# Editing a minibinder against a DSBA-like thioredoxin domain

The surface this binder covers, on a DSBA-like thioredoxin domain-containing protein, is mostly loops with a few helical stretches alongside. Exposed prolines and aromatic rings offer places to pack, while acidic side chains and backbone groups offer polar partners. The binder is a 69-residue minibinder with three helices.

Target sequence: MKNELHVFFDYICPFCLRAHNYLKELMTEYPDVPIVWHPCESHPRPDRYGPHSDLCIQGYFYALDHGVNHMDYHDRMYQAAFKDHVNIEDIDALGDYVSDMVDANDFKQSIRQGTYLKKLAESNKLAFEHSGVWAVPAYRMGDLKLDAVENVGVNKEQIRQILKGESNAAEK

Starting binder: SDEAIRELIKREENRKKNRAEKLSEEELAAKLEEVLKADPDLAEQAKQHAAWEQKLEKDLAKRKKELEQ

Backbone model:
Amino acid sequence: MKNELHVFFDYICPFCLRAHNYLKELMTEYPDVPIVWHPCESHPRPDRYGPHSDLCIQGYFYALDHGVNHMDYHDRMYQAAFKDHVNIEDIDALGDYVSDMVDANDFKQSIRQGTYLKKLAESNKLAFEHSGVWAVPAYRMGDLKLDAVENVGVNKEQIRQILKGESNAAEK
Amino acid sequence: SDEAIRELIKREENRKKNRAEKLSEEELAAKLEEVLKADPDLAEQAKQHAAWEQKLEKDLAKRKKELEQ
């Protein structure tokens, strides 16, 4: 039985930010549960109001290729979107913002060239076509599923229950 | 492009098919009120995000009709 937690999320989703903070705390309680990160676009081009996360997600795949710590990159992207209000739709602004973590010029060039567009598309399809995700954040662990409630998100206890290998019942 | 819009419509239709369960309006309001009280900064962002989702839904419905002529 696979006991890894699959996390589907988007850097521009505030419920994903809140859940990310819950999961960081819970990871100290469940240090032996591997986590597999699946970024996806809750607001894909072209019909979106507000910023698009496609560059941030392509940057995640760049970060993977270059040994950047997953949590450090996730923290930085949420910070870009919600605290520092970086223009995340501008490759140069995004690359300058993460220049302490990566070679900024190579980061910008790789994304500008479209190196990660296929991985972005595959990650979207994995979430919305193959894994049955209907709202983010969403979680899969073996046969267990937890999806955010539309416009509400998830709470910390729901995430704890799936990490424990338990079905999510009605929450108190 | 028209192809990008068609793919987005397809994705939204697949997503709606995957909707496991929908809370009642009262349950959603109670959950939202909990969010607003627990994290005021999140509350503003959550309202903005909900507005974007509603606008996307309307835009895709309109674009689907336009593509069908």

At the start, the binder's first helix runs past target P44, P46, F128 and W134. The second touches target V152, and the third stretches from target P14 and F15 to H43 and Y49. All structures and binding effects here are computed, and would need confirming by experiment. Each step edits the best design so far, called the parent, and is compared with it.

1. The predicted outcome for R15W, set against the parent, is a large loss. Binder R15, in the first helix, lies against target F128 and W134 and hydrogen bonds to the W134 backbone. The variant has no reliable placement on the target. Tryptophan might seem a natural match for aromatic neighbors, but its rigid ring probably cannot reproduce arginine's flexible reach and polar tip.

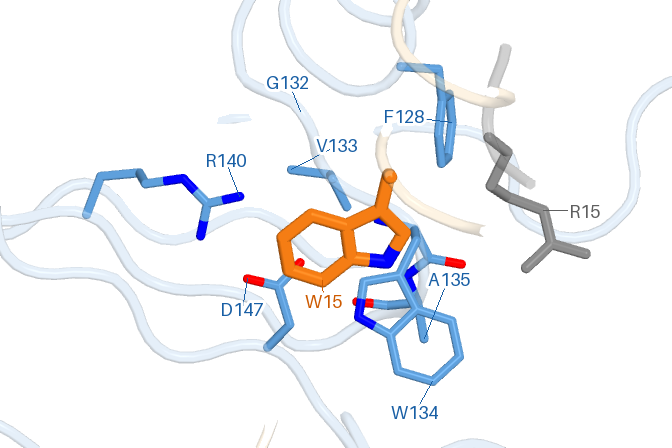
R15W laid onto the parent's pose near target F128 and W134, with the old side chain gray, the new one orange and target residues blue. The close-ups each come from a single predicted structure, whose polar contacts are dashed; the discussion ignores those that don't recur across predictions.

2. The R11E variant is predicted to lose much of its affinity. One turn earlier, binder R11 hydrogen bonds to the backbone of target E41 and rests on P44 and F128. Glutamate is shorter and cannot donate that bond, which may be why no convincing complex forms in the model.

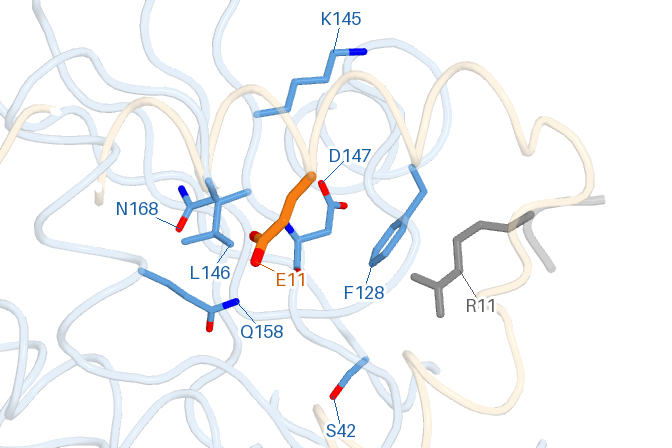
R11E overlaid on the parent's pose, with target S42 and F128.

3. With D59A, the modelled complex seems far more loosely bound. Binder D59, in the third helix, touches target Y49 and hydrogen bonds to it. Alanine removes the carboxylate, and the binder's position becomes uncertain, suggesting that a polar group helps secure this end of the helix.

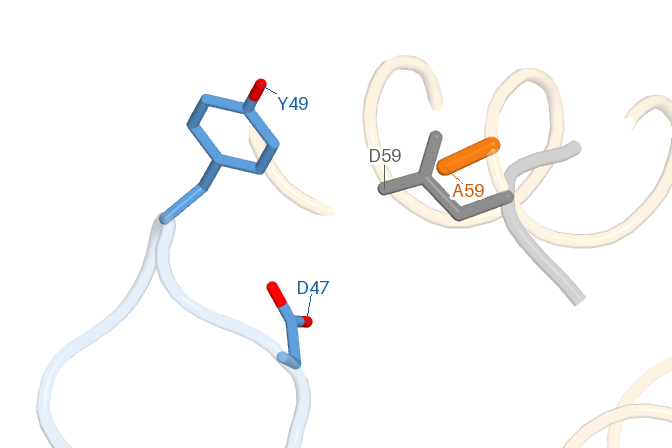
D59A beside target D47 and Y49.

4. Swapped into the parent, E21I+A50L+R63P severely impairs predicted binding. Binder E21 and R63 have no lasting target contact, and A50 only grazes target N151, so lost contacts do little to explain why the variant fails to settle. Proline may disrupt the third helix, or leucine may crowd the interface, but the effects cannot be separated.

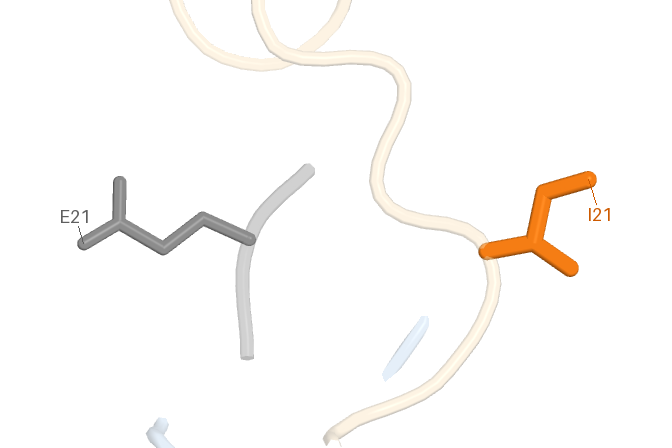
E21I on the parent's pose, with no target residue close enough to draw.

5. Given R19E, computed binding drops sharply. Binder R19, in the first helix, leans on target W134 and forms a salt bridge with E150. The edit plausibly turns attraction to that acid into repulsion, and no dependable bound arrangement emerges.

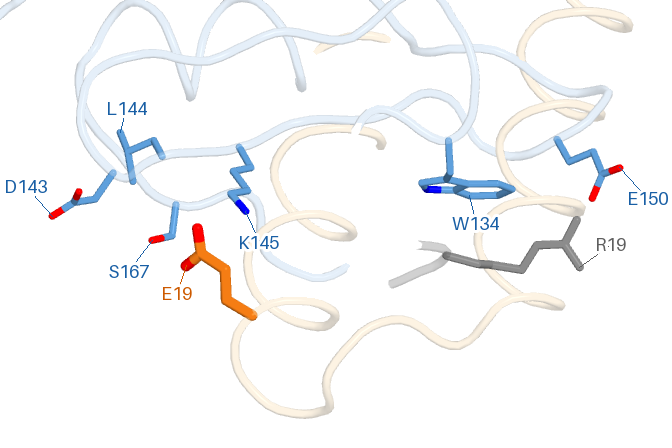
R19E superimposed on the parent's pose, near target W134 and E150.

6. For I5F+L42N+K55I, the expected result is a heavy loss. In the parent, binder I5 meets target P46, binder L42 meets target P14 and R18, and binder K55 meets target Y49. Putting a polar asparagine in place of leucine could spoil nonpolar packing, but with all three sites changed and the variant's placement unclear, no single edit takes the blame.

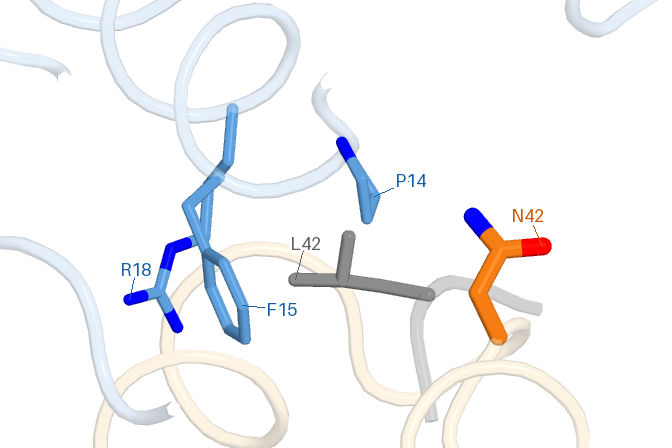
L42N laid onto the parent's pose by target P14, F15 and R18.

7. The R19W variant loses a great deal of predicted affinity. Tryptophan could in principle stack on target W134, where the arginine rests, but it has no charge to offer target E150, and the model finds no clear fit. With both an acid and an aromatic faring badly, binder position 19 appears to prefer a long, positive side chain.

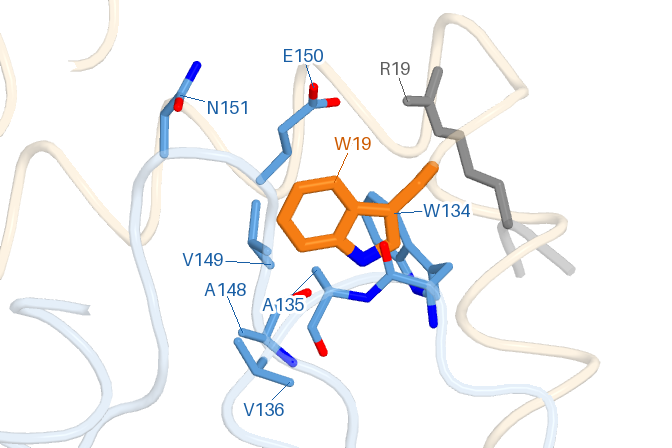
R19W overlaid on the parent's pose, with target W134, V149 and E150.

8. With N18I, the complex seems more loosely bound in the prediction. Binder N18, in the first helix, sits against target G132, and the variant cannot be placed with confidence. A glycine presents mostly backbone, which may suit a small amide better than a branched hydrocarbon.

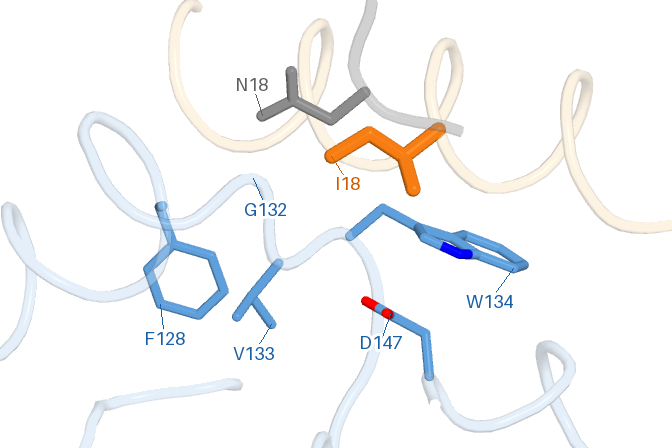
N18I on the parent's pose, near target G132, V133 and W134.

9. Introduced into the parent, L56S greatly boosts modelled binding. In the third helix, binder L56 presses a nonpolar side chain against the charged target D47. Serine instead hydrogen bonds to D47 and touches target Y49, probably a better chemical match. Nearby, binder R63 now hydrogen bonds to the backbone of target P46 and lies against R48, despite their like charges. Binder D59 gives up its hydrogen bond to target Y49, so that particular bond seems dispensable, and binder E53 stops packing against target H43. L56S is carried forward.

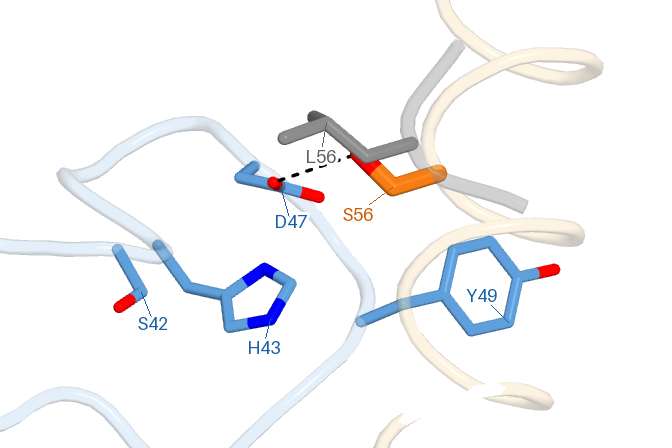
L56S among target H43, D47 and Y49.

10. Predicted binding rises steeply with L32F. Binder L32, in the second helix, only brushes target N151 and V152, whereas phenylalanine settles against N151, apparently closing a gap with its larger ring. Binder K16, E21 and L23 also pick up contacts with target W134, V149 and K172, respectively. The salt bridge from binder R19 to target E150 disappears, so it is unlikely to be that arginine's only contribution. L32F joins the parent.

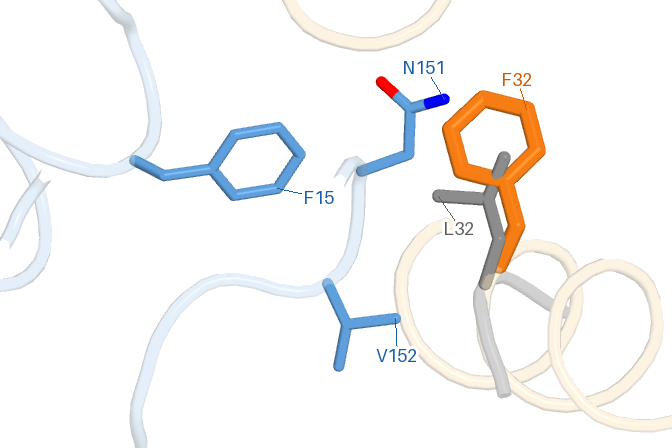
L32F with target F15, N151 and V152.

11. The computed outcome for D39N, compared with this parent, is a large loss. Binder D39 lies in the loop before the third helix and makes only glancing contact with target R18. The variant has no well-defined position on the target. Removing the charge could weaken a distant attraction or alter the loop, but so faint a contact does not explain so large an effect.

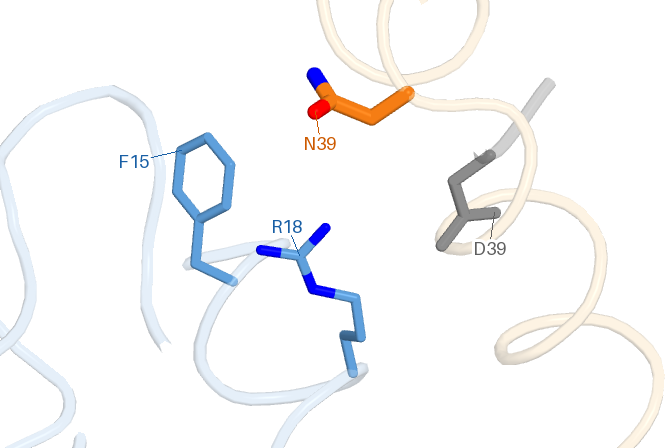
D39N near target F15 and R18.

12. The E53H variant keeps about the same predicted affinity. Binder E53, in the third helix, hydrogen bonds to target H43 but sits close to another acid, target E150. Histidine trades the H43 bond for a hydrogen bond and packing with E150. Among other adjustments, binder R15 gains a salt bridge to target E150, while binder K16 leaves target W134. The exchanges seem to cancel, and the parent keeps E53.

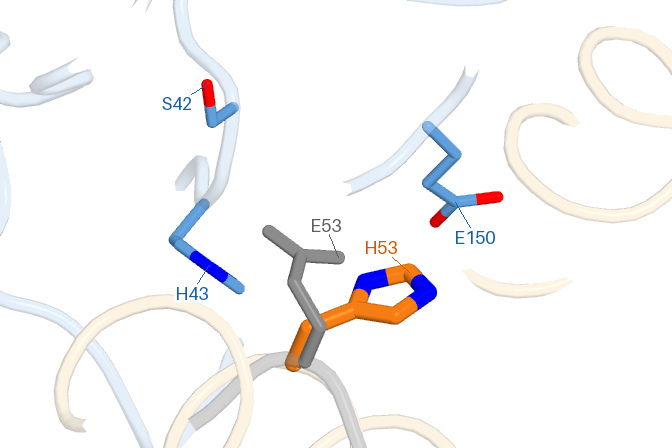
E53H alongside target S42, H43 and E150.

13. With R15Y+L23E+R63L, the predicted complex looks much looser. The edits replace binder R15 and R63, which hydrogen bond to the target backbone at W134 and P46, and binder L23, a loop residue touching target K172. No trustworthy arrangement results. Losing the arginines is a plausible cause, though this step isolates neither.

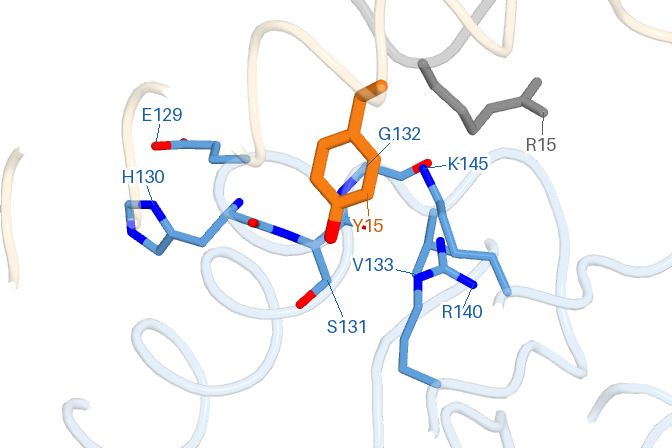
R15Y superimposed on the parent's pose, near target E129, G132 and V133.

14. Placed in the parent, R11V+K22W+R63I strongly impairs computed binding. Binder V11 and I63 make no persistent contact, where the arginines reach the target backbone at E41 and P46. Binder W22 does find target K172, but the whole binder shifts, with its H49 leaving target C13 and bonding to Y49. Short, branched side chains probably cannot hold these sites, although the tryptophan may also contribute to the shift.

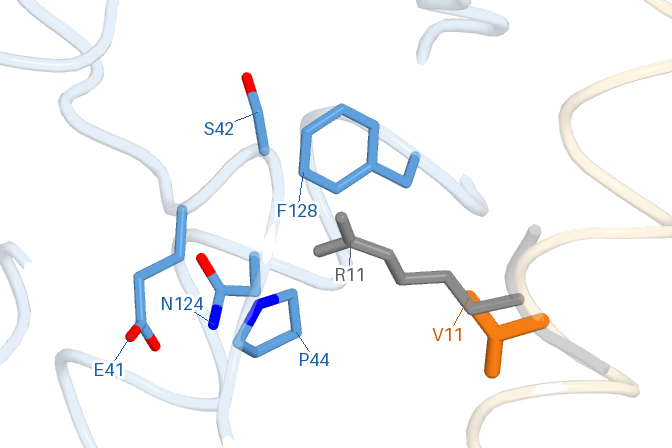
R11V with target E41, P44 and F128.

15. Given L8M+R11P+D39F, expected binding falls a long way. Binder L8 nestles against target P44, P46 and D47, and binder D39 skims target R18. Proline at binder position 11 removes the bond to target E41 and may distort the first helix. That fits the other losses involving R11, but the variant's placement is unresolved and any of the edits could contribute.

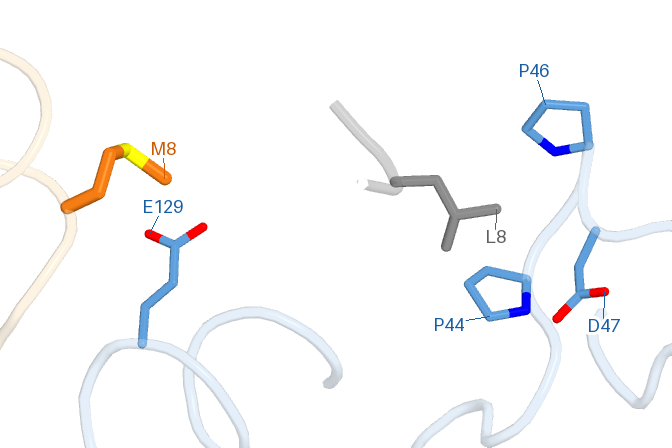
L8M laid onto the parent's pose by target P44, P46 and D47.

16. The predicted outcome for L23I+D39N+Q45A, relative to the parent, is a gain. Binder position 23 moves its contact from target K172 to V149, a reasonable nonpolar partner for isoleucine. In the third helix, binder A45 keeps glutamine's packing against target P14 and F82 without its hydrogen bond to the F82 backbone. Binder R15 and R19 both gain salt bridges to target E150, while R15 lets go of target F128 and W134. Binder N39 still hardly reaches target R18. Since D39N alone fares so badly, its effect appears to depend on its companions, and neither of them can be credited individually. All three edits are kept.

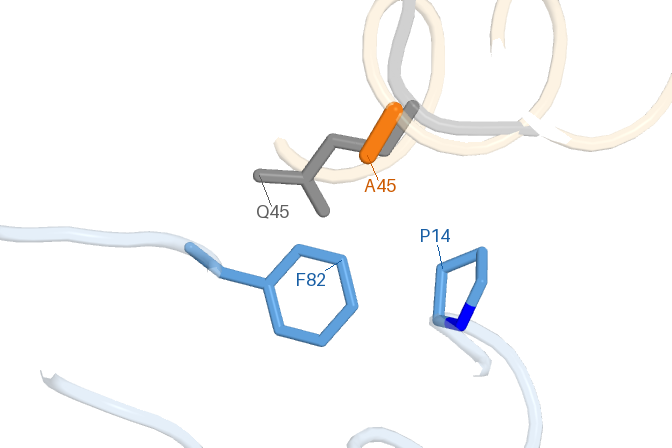
Q45A next to target P14 and F82.

The best design overall comes from step 16. It carries L23I+L32F+D39N+Q45A+L56S, has a confidently modelled interface, and is predicted to bind far better than the start.

Final binder: SDEAIRELIKREENRKKNRAEKISEEELAAKFEEVLKANPDLAEAAKQHAAWEQKSEKDLAKRKKELEQ

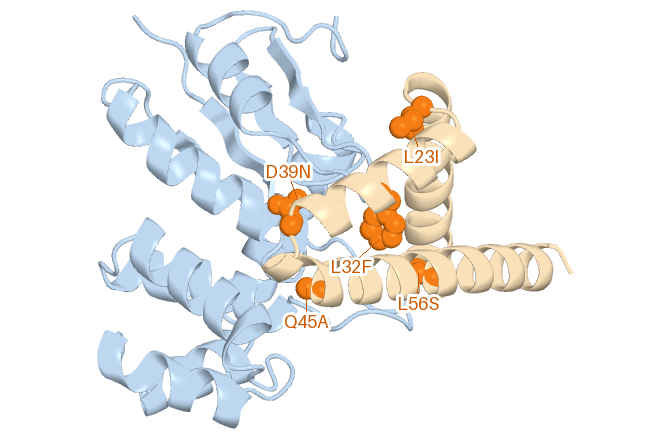
The whole final complex, with the target pale blue, the binder pale orange and side chains that differ from the start as orange spheres.

What does this target want from a binder? Along the first helix, the predictions favor arginines at positions 11, 15 and 19, which in the final model reach the backbone of target E41 and the region around W134 and E150. They also prefer asparagine to isoleucine at binder position 18. In the second helix, they favor an aromatic ring at position 32, against target N151. In the third, they favor a small hydrogen-bonding residue at 56 and aspartate at 59, facing the target loop from D47 to Y49, while position 53 accepts glutamate or histidine.

Further modelled packing comes from binder L8 by target P44 and P46, binder L42, A45 and H49 around target P14, and binder W52 on target G50 and P51, though none of these is tested alone. The predictions argue against putting acids or bulky rings in place of those first-helix arginines, returning leucine to binder position 56, or trimming binder D59 to alanine. Helical prolines are suspect too, although they appear only in combinations. Above all, the predictions favor matching each side chain to its local patch, with polar groups for the target's exposed acids and backbone.